Biochemist: The target is an HxlR family transcriptional regulator: MARHLYDQIDVSTDTIEKICPLTLAQDVIAGRWKIIILSHLHEHGVIRFNELLRMVPGVSKGILTRQLRELEEDGLVHREVYKVVPPKVEYSLTGQGKQFQPVLEAMHVWGKMILQDKQTLV

The starting nanobody, numbered sequentially along its chain, is: QVQLVESGGGLVQAGDSLRLSCAASGRTSSIIVMGWFRQAPGKERERVASITWKEGSADYADSVKGRFTISRDNAKRTLYLQMNTLKPEDTAVYYCAALMVNNKTYWGQGTQVTVSS

Folding the sequences together gives this model.
């Protein structure tokens, strides 16, 4: 006899308010390559696995696979498998993944400020 | 992608204590809230207690406040429910549940708790 699994948990507003938003955000993007993966998907839209591998120097196939799976499970990345020969797998941002864009922009600005400080040491 | 397994249920007398455990496996880093729910025959499933996974902040249904304590051990990936001063009306199947970052909920298979007079 199959059991019905409920998809919703009834969580009080007080419980939700006790969750630290910064800790949650940090845990979602925890992974050395996740921000860079999201940046490439934001810029290029739809990317195949091997294209991502070339775009992220220093990442191994295993680490890229794992971090893409985590991004998919967390609802930030969509994985599309096409039934063609040979099989094709593409990655793109979900609606929730696109919400990360202002964070990427802020990080880019901050990185440029760091680079400008290095240039002024000449 | 978590798997939850409850244990610790059984038959006890009114006034007794039981401790339920829920072992979580898989990608537990994505859990944001865990909880205990119960369903008596012919009744709707109801929340018993919930806890924020990382912060450890607990919340309880009024019917169990002062008698039940929810806790977790993140290192062991285990959720607990200490049930004290049990009453016949606490008789139900108790379920462990995990709410994930993507708002998906995973459920265990349940463990029976029976409290006799």
């Amino acid at each position: 006899m199959a059991r019905h699994l409920y998809d919703q948990i009834d969580v009080s507003t007080d419980t939700i308010e006790k969750i630290c938003p910064l800790t949650l955000a940090q845990d979602v993007i925890a992974g050395r390559w996740k921000i860079i993966i999201l940046s490439h998907l934001h810029e290029h839209g739809v990317i195949r696995f091997n294209e991502l591998l070339r775009m992220v120097p220093g990442v191994s196939k295993g680490i890229l696979t794992r971090q893409l799976r985590e991004l998919e499970e967390d609802g930030l990345v969509h994985r599309e498998v096409y039934k063609v020969v040979p099989p094709k797998v593409e990655y793109s941002l979900t609606g929730q993944g696109k919400q990360f864009q202002p964070v990427l922009e802020a990080m880019h600005v901050w990185g440029k400020m760091i680079l400008q400080d290095k240039q002024t040491l000449v | 992608q978590v798997q939850l397994v409850e244990s610790g249920g059984g038959l006890v007398q009114a006034g007794d204590s039981l401790r339920l455990s829920c072992a979580a496996s898989g990608r537990t880093s994505s859990i944001i809230v865990m909880g205990w729910f119960r369903q008596a025959p012919g009744k709707e499933r109801e929340r018993v207690a919930s806890i924020t996974w990382k912060e450890g902040s607990a919340d309880y249904a009024d019917s169990v406040k002062g008698r039940f304590t929810i806790s977790r051990d993140n290192a062991k990936r285990t959720l607990y429910l200490q049930m004290n001063t049990l009453k016949p009306e606490d008789t139900a199947v108790y379920y462990c549940a995990a709410l994930m970052v993507n708002n998906k909920t995973y459920w265990g298979q349940g463990t029976q708790v029976t409290v006799s007079s």

Structural biologist: The structures are computed, so every effect on binding is a prediction rather than a measurement.

Biochemist: The first round makes K54->I and E55->N in CDR2. Binder K54 forms a salt bridge with target D27, while E55 rests against target I19 and hydrogen-bonds to the C20 backbone. Could these substitutions give a tighter hold?

Structural biologist: No, the predicted hold is far looser, with no reliable bound pose. Losing the salt bridge, the backbone bond or both may be responsible. The starting design stays as our template.

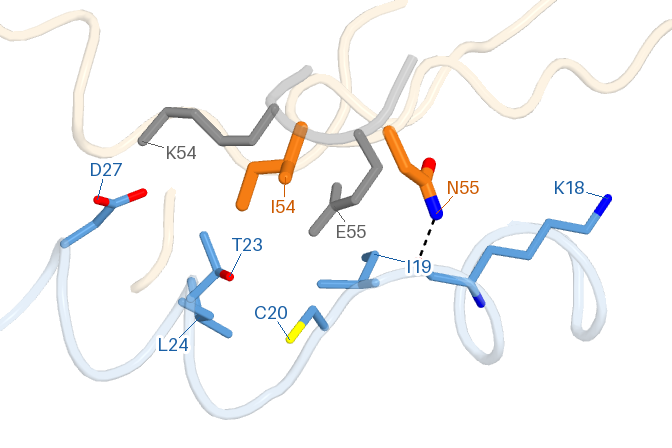
K54->I and E55->N near target I19, C20 and D27, with old side chains gray, new ones orange and target residues blue. Dashes in these pictures mark polar contacts in a single prediction; only those that persist from model to model count as bonds in the text.

Biochemist: Next come S29->L and S30->T in CDR1. S29 has no steady partner, and S30 hydrogen-bonds to target D74. True or false: binding changes very little.

Structural biologist: False; predicted binding deteriorates sharply. The variant cannot be placed with confidence, so contacts offer no explanation.

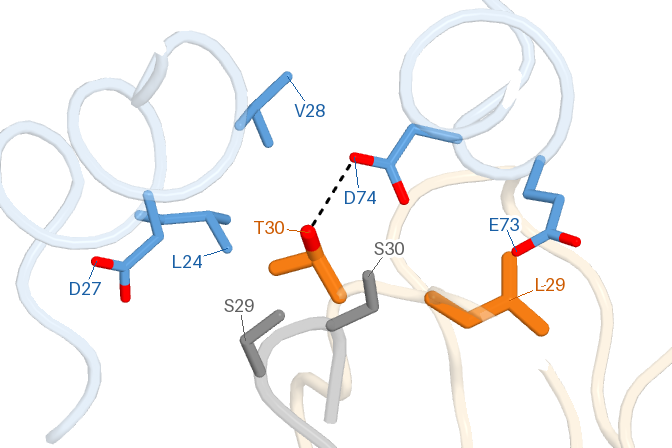
S29->L and S30->T near target D27, V28 and D74.

Biochemist: In CDR3, N102 touches target D74 and hydrogen-bonds to the E73 backbone. Binder T105 lies along target D7, Q8 and I9, bonding to the D7 and I9 backbones. Is the variant with N102->S and T105->V a stronger binder?

Structural biologist: Yes, it is predicted to be stronger and becomes the template. S102 still touches target D74, and V105 meets target D7 and I9, without those hydrogen bonds. Binder I32 gains target I19, and binder F37 and R47 gain target D10, while binder L99 and W107 lose packing against target I9 and Y6, respectively. Valine may suit the nonpolar I9, or serine may fit more easily; neither can take sole credit.

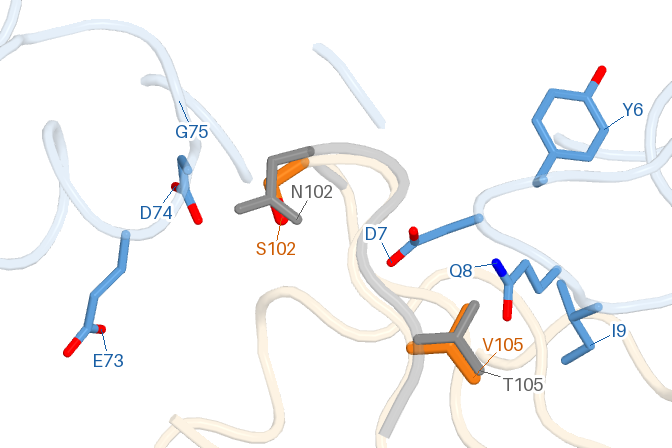
N102->S and T105->V near target D7, I9, E73 and D74.

Biochemist: R27 in CDR1 forms salt bridges with target E70, E73 and D74, though it sits near the target's positive K34. If the template acquired R27->Q, which way would binding move?

Structural biologist: Downward, the predictions say. Glutamine only rests against target E73, and binder F37 loses target D10. This acidic helix probably needs a positive partner.

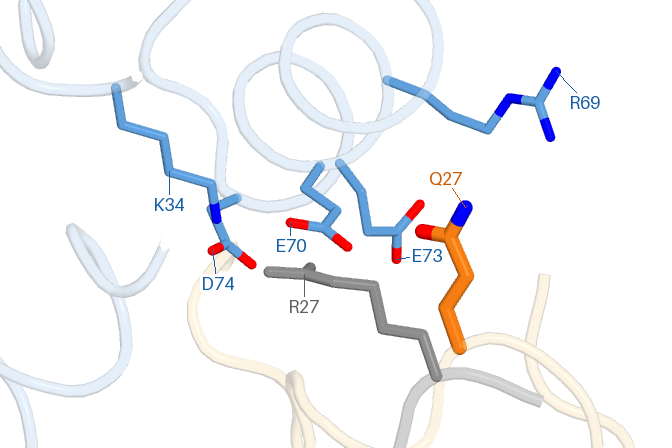
R27->Q near target K34, E70, E73 and D74.

Biochemist: The template's S30 now only grazes target D74. Which direction does binding move with S30->R?

Structural biologist: Downward, as modeled. R30 forms a salt bridge with target D74 and bonds to the target's D27 backbone, but approaches target K34. Binder R27 loses its own D74 bridge, so the arginines may compete.

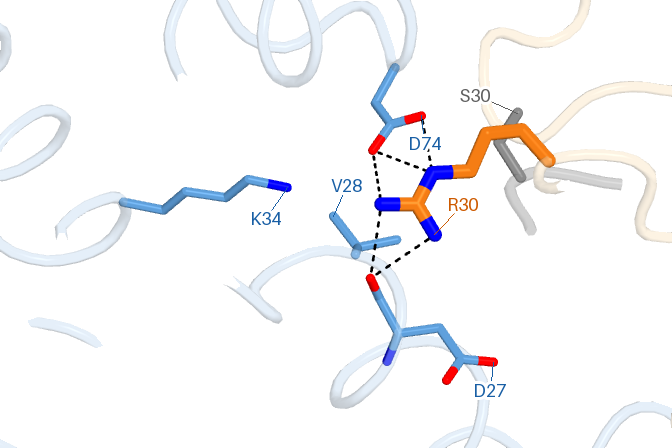
S30->R near target D27, K34 and D74.

Biochemist: S50 in CDR2 hydrogen-bonds to target T15. True or false: with S50->D, the nanobody no longer binds as well as the template.

Structural biologist: False; it is predicted to bind better, and D50 joins the template. It sits against target V11 and T15, hydrogen-bonding to T15 and to both the side chain and backbone of S12. Binder D59 also settles against target S12. A better local fit seems likely, though the added bonds need not be the cause.

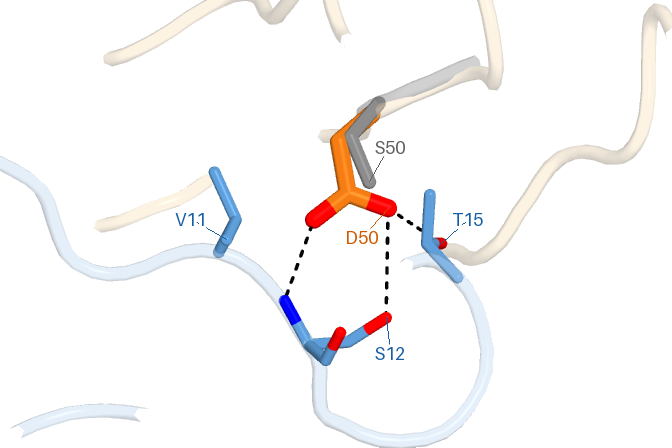
S50->D near target V11, S12 and T15.

Biochemist: D50 has that network, and N103 in CDR3 leans on target Y6. Could D50->Q with N103->Q tighten the hold?

Structural biologist: No, the computed hold is looser. Q50 keeps those partners and adds a bond to the target's D10 backbone, while binder R47 gains a salt bridge to D10. But Q103 has no steady contact, and binder I32, V33 and D59 lose packing. That lost packing may outweigh the polar gains, with either substitution responsible.

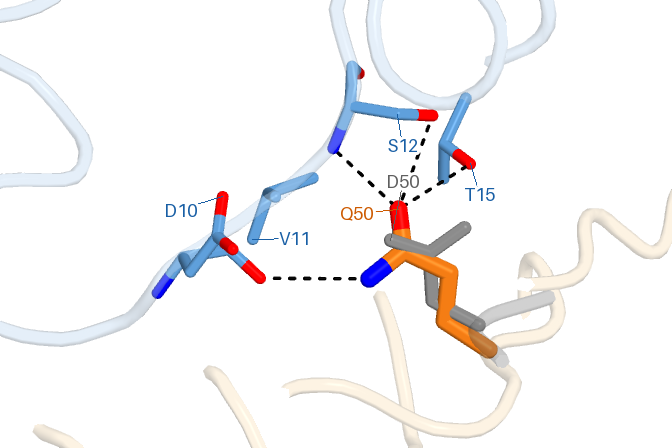
D50->Q near target D10, V11, S12 and T15.

Biochemist: In CDR3, L99 brushes target I9, V11 and I16, and S102 touches target D74. True or false: L99->R with S102->D changes binding very little.

Structural biologist: False; modeled binding deteriorates greatly. R99 skims target I9 and V11, and D102 stays against target D74. Placing a charge among nonpolar residues and an acid beside another acid could both be costly.

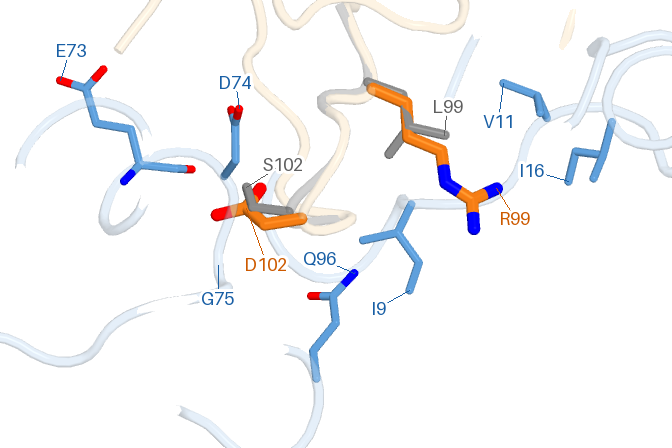
L99->R and S102->D near target I9, V11, I16 and D74.

Biochemist: Binder E55 lies against target I19 and C20, bonding to the latter's backbone. Is the variant with E55->N alone a stronger binder?

Structural biologist: No, it is predicted to be weaker. N55 bonds to the target's K18 backbone instead, and binder V101 loses target L24. The shorter side chain probably cannot reach glutamate's place on this loop.

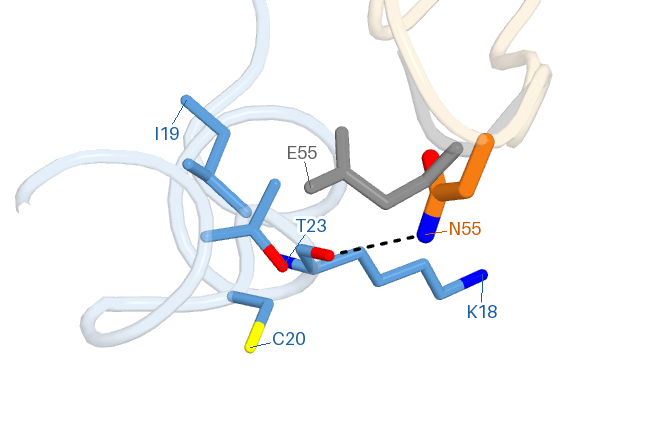
E55->N near target K18, I19 and C20.

Biochemist: Suppose the template acquired S102->T, where serine touches target D74. Which way would binding go?

Structural biologist: Downward is the prediction. Threonine keeps that contact and binder S30 gains a bond to target D74, but binder V101 trades target V28 for D74. The extra methyl group may nudge CDR3 away from a nonpolar contact.

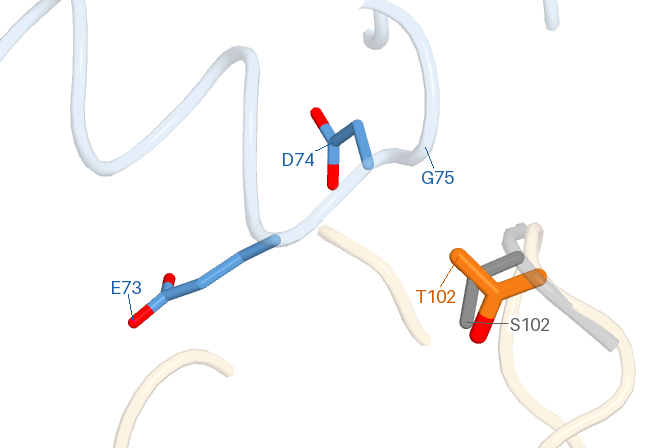
S102->T near target E73, D74 and G75.

Biochemist: Binder S30 lightly contacts target D74, as binder L99 does target I9, V11 and I16. Which direction does binding move with S30->Q and L99->Y?

Structural biologist: Steeply downward in the prediction, with no dependable pose. Both replacements are larger, so crowding is plausible, but there are no contacts to confirm it.

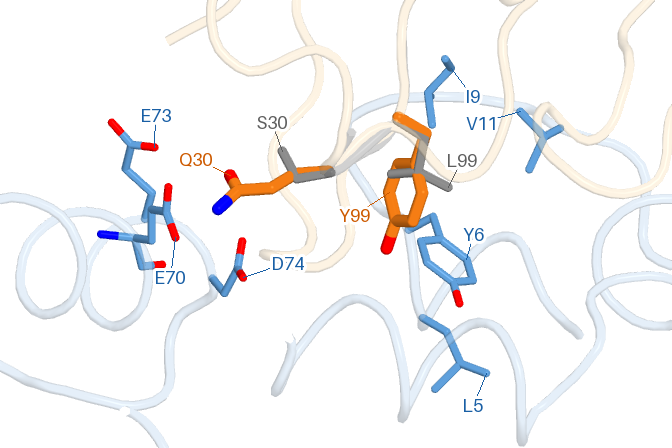
S30->Q and L99->Y laid onto the template's pose, near target I9, V11 and D74.

Biochemist: In CDR2, T52 touches target T15 and K18, and E55 holds target I19 and C20. True or false: with T52->I and E55->N, the nanobody no longer binds as well.

Structural biologist: True, it is expected to bind less well. I52 adds target I19 to its contacts, but N55 has no steady partner and binder S57 loses target K18. E55->N was unfavorable alone, so it could account for this.

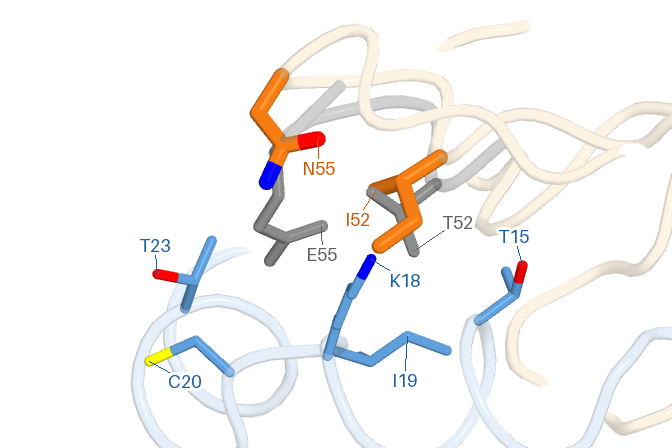
T52->I and E55->N near target T15, K18, I19 and C20.

Biochemist: Binder D50 touches target V11 and hydrogen-bonds to S12 and T15. Could D50->T give a tighter hold?

Structural biologist: No, the predicted hold stays similar, and the template keeps D50. Threonine only grazes target D10 and T15, while binder R47 gains a salt bridge with D10. That may compensate, or aspartate's hydrogen bonds may matter less than they appear to.

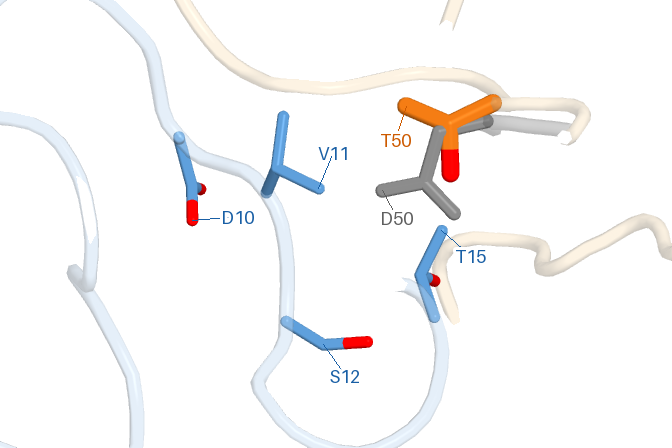
D50->T near target D10, S12 and T15.

Biochemist: Binder T52 meets target T15 and K18, while binder L99 skims target I9, V11 and I16. True or false: T52->M with L99->I makes little difference.

Structural biologist: False; computed binding falls a long way, and no trustworthy pose emerges. Methionine's length or isoleucine's branching near the backbone might fit poorly, but the cause is unresolved.

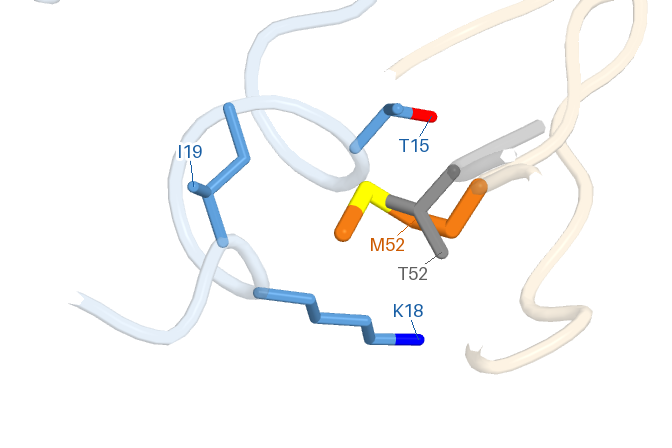
T52->M near target T15, K18 and I19.

Biochemist: Binder R27 pairs with target E70, E73 and D74. Is the R27->S variant a stronger binder?

Structural biologist: No, it is predicted to be much weaker. Serine scarcely reaches target E73. It lacks the charge, as glutamine does, and is shorter too, which may explain the large drop.

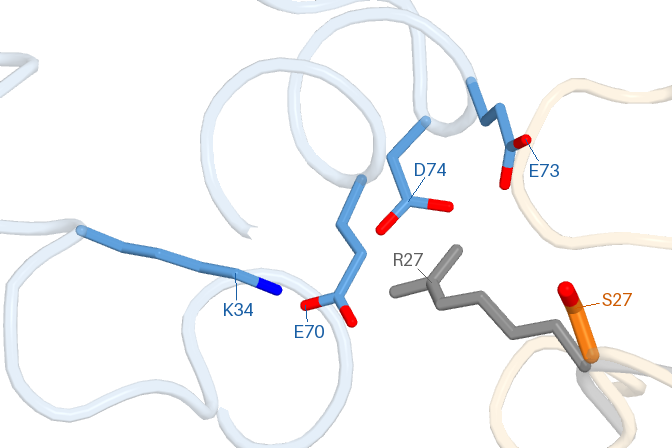
R27->S near target E70, E73 and D74.

Biochemist: Binder S102 rests against target D74. If the template acquired S102->A, where would binding move?

Structural biologist: Probably nowhere; the prediction stays flat, and S102 remains. Alanine keeps the contact, although binder V101 loses target L24. Small size seems to matter more here than the hydroxyl.

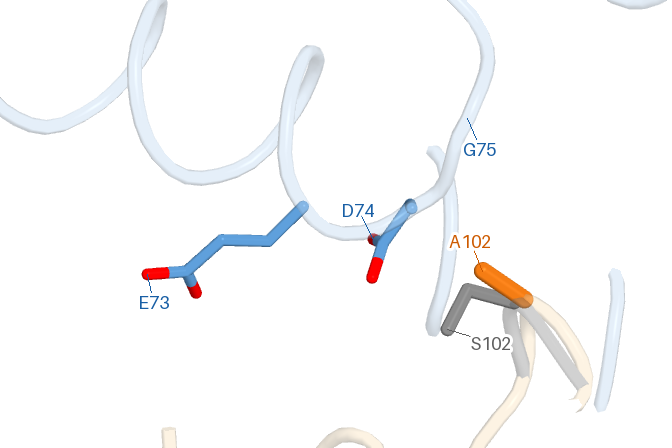
S102->A near target E73, D74 and G75.

Biochemist: Which design is best overall?

Structural biologist: The one carrying S50->D, N102->S and T105->V. It is predicted to bind far better than the start, with moderate confidence in its interface: QVQLVESGGGLVQAGDSLRLSCAASGRTSSIIVMGWFRQAPGKERERVADITWKEGSADYADSVKGRFTISRDNAKRTLYLQMNTLKPEDTAVYYCAALMVSNKVYWGQGTQVTVSS

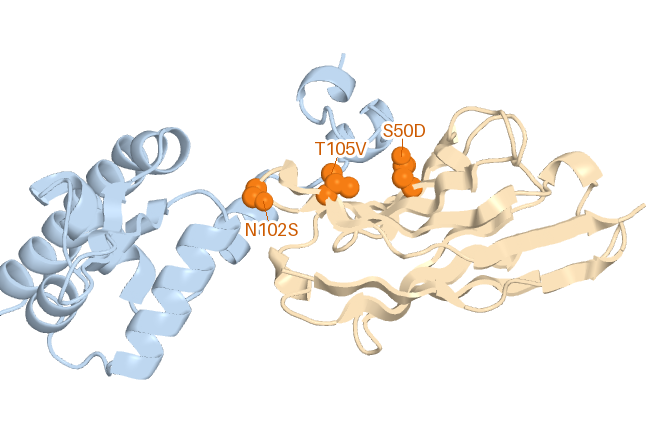
The final complex, with the target pale blue, the binder pale orange and side chains that differ from the start as orange spheres.

Biochemist: What does this target want from a binder?

Structural biologist: The predictions favor a long, positive side chain at binder position 27, facing target E70, E73 and D74, and glutamate at 55, reaching target I19 and C20. They favor aspartate or threonine at 50, near target T15, and a small serine or alanine at 102.

The best model also has nonpolar contacts: binder F37, V105 and W107 around target I9, binder I32 and V33 on target I19, and binder V101 on target L24 and V28. Binder K54 pairs with target D27, and binder N103 touches target Y6, though no round isolates any of these.

The predictions argue against neutralizing binder R27, shortening E55, or placing arginine at 30 or threonine at 102. Variants altering binder S29, T52, K54, L99 or N103 also fare worse, but always alongside another substitution, so those warnings are less certain.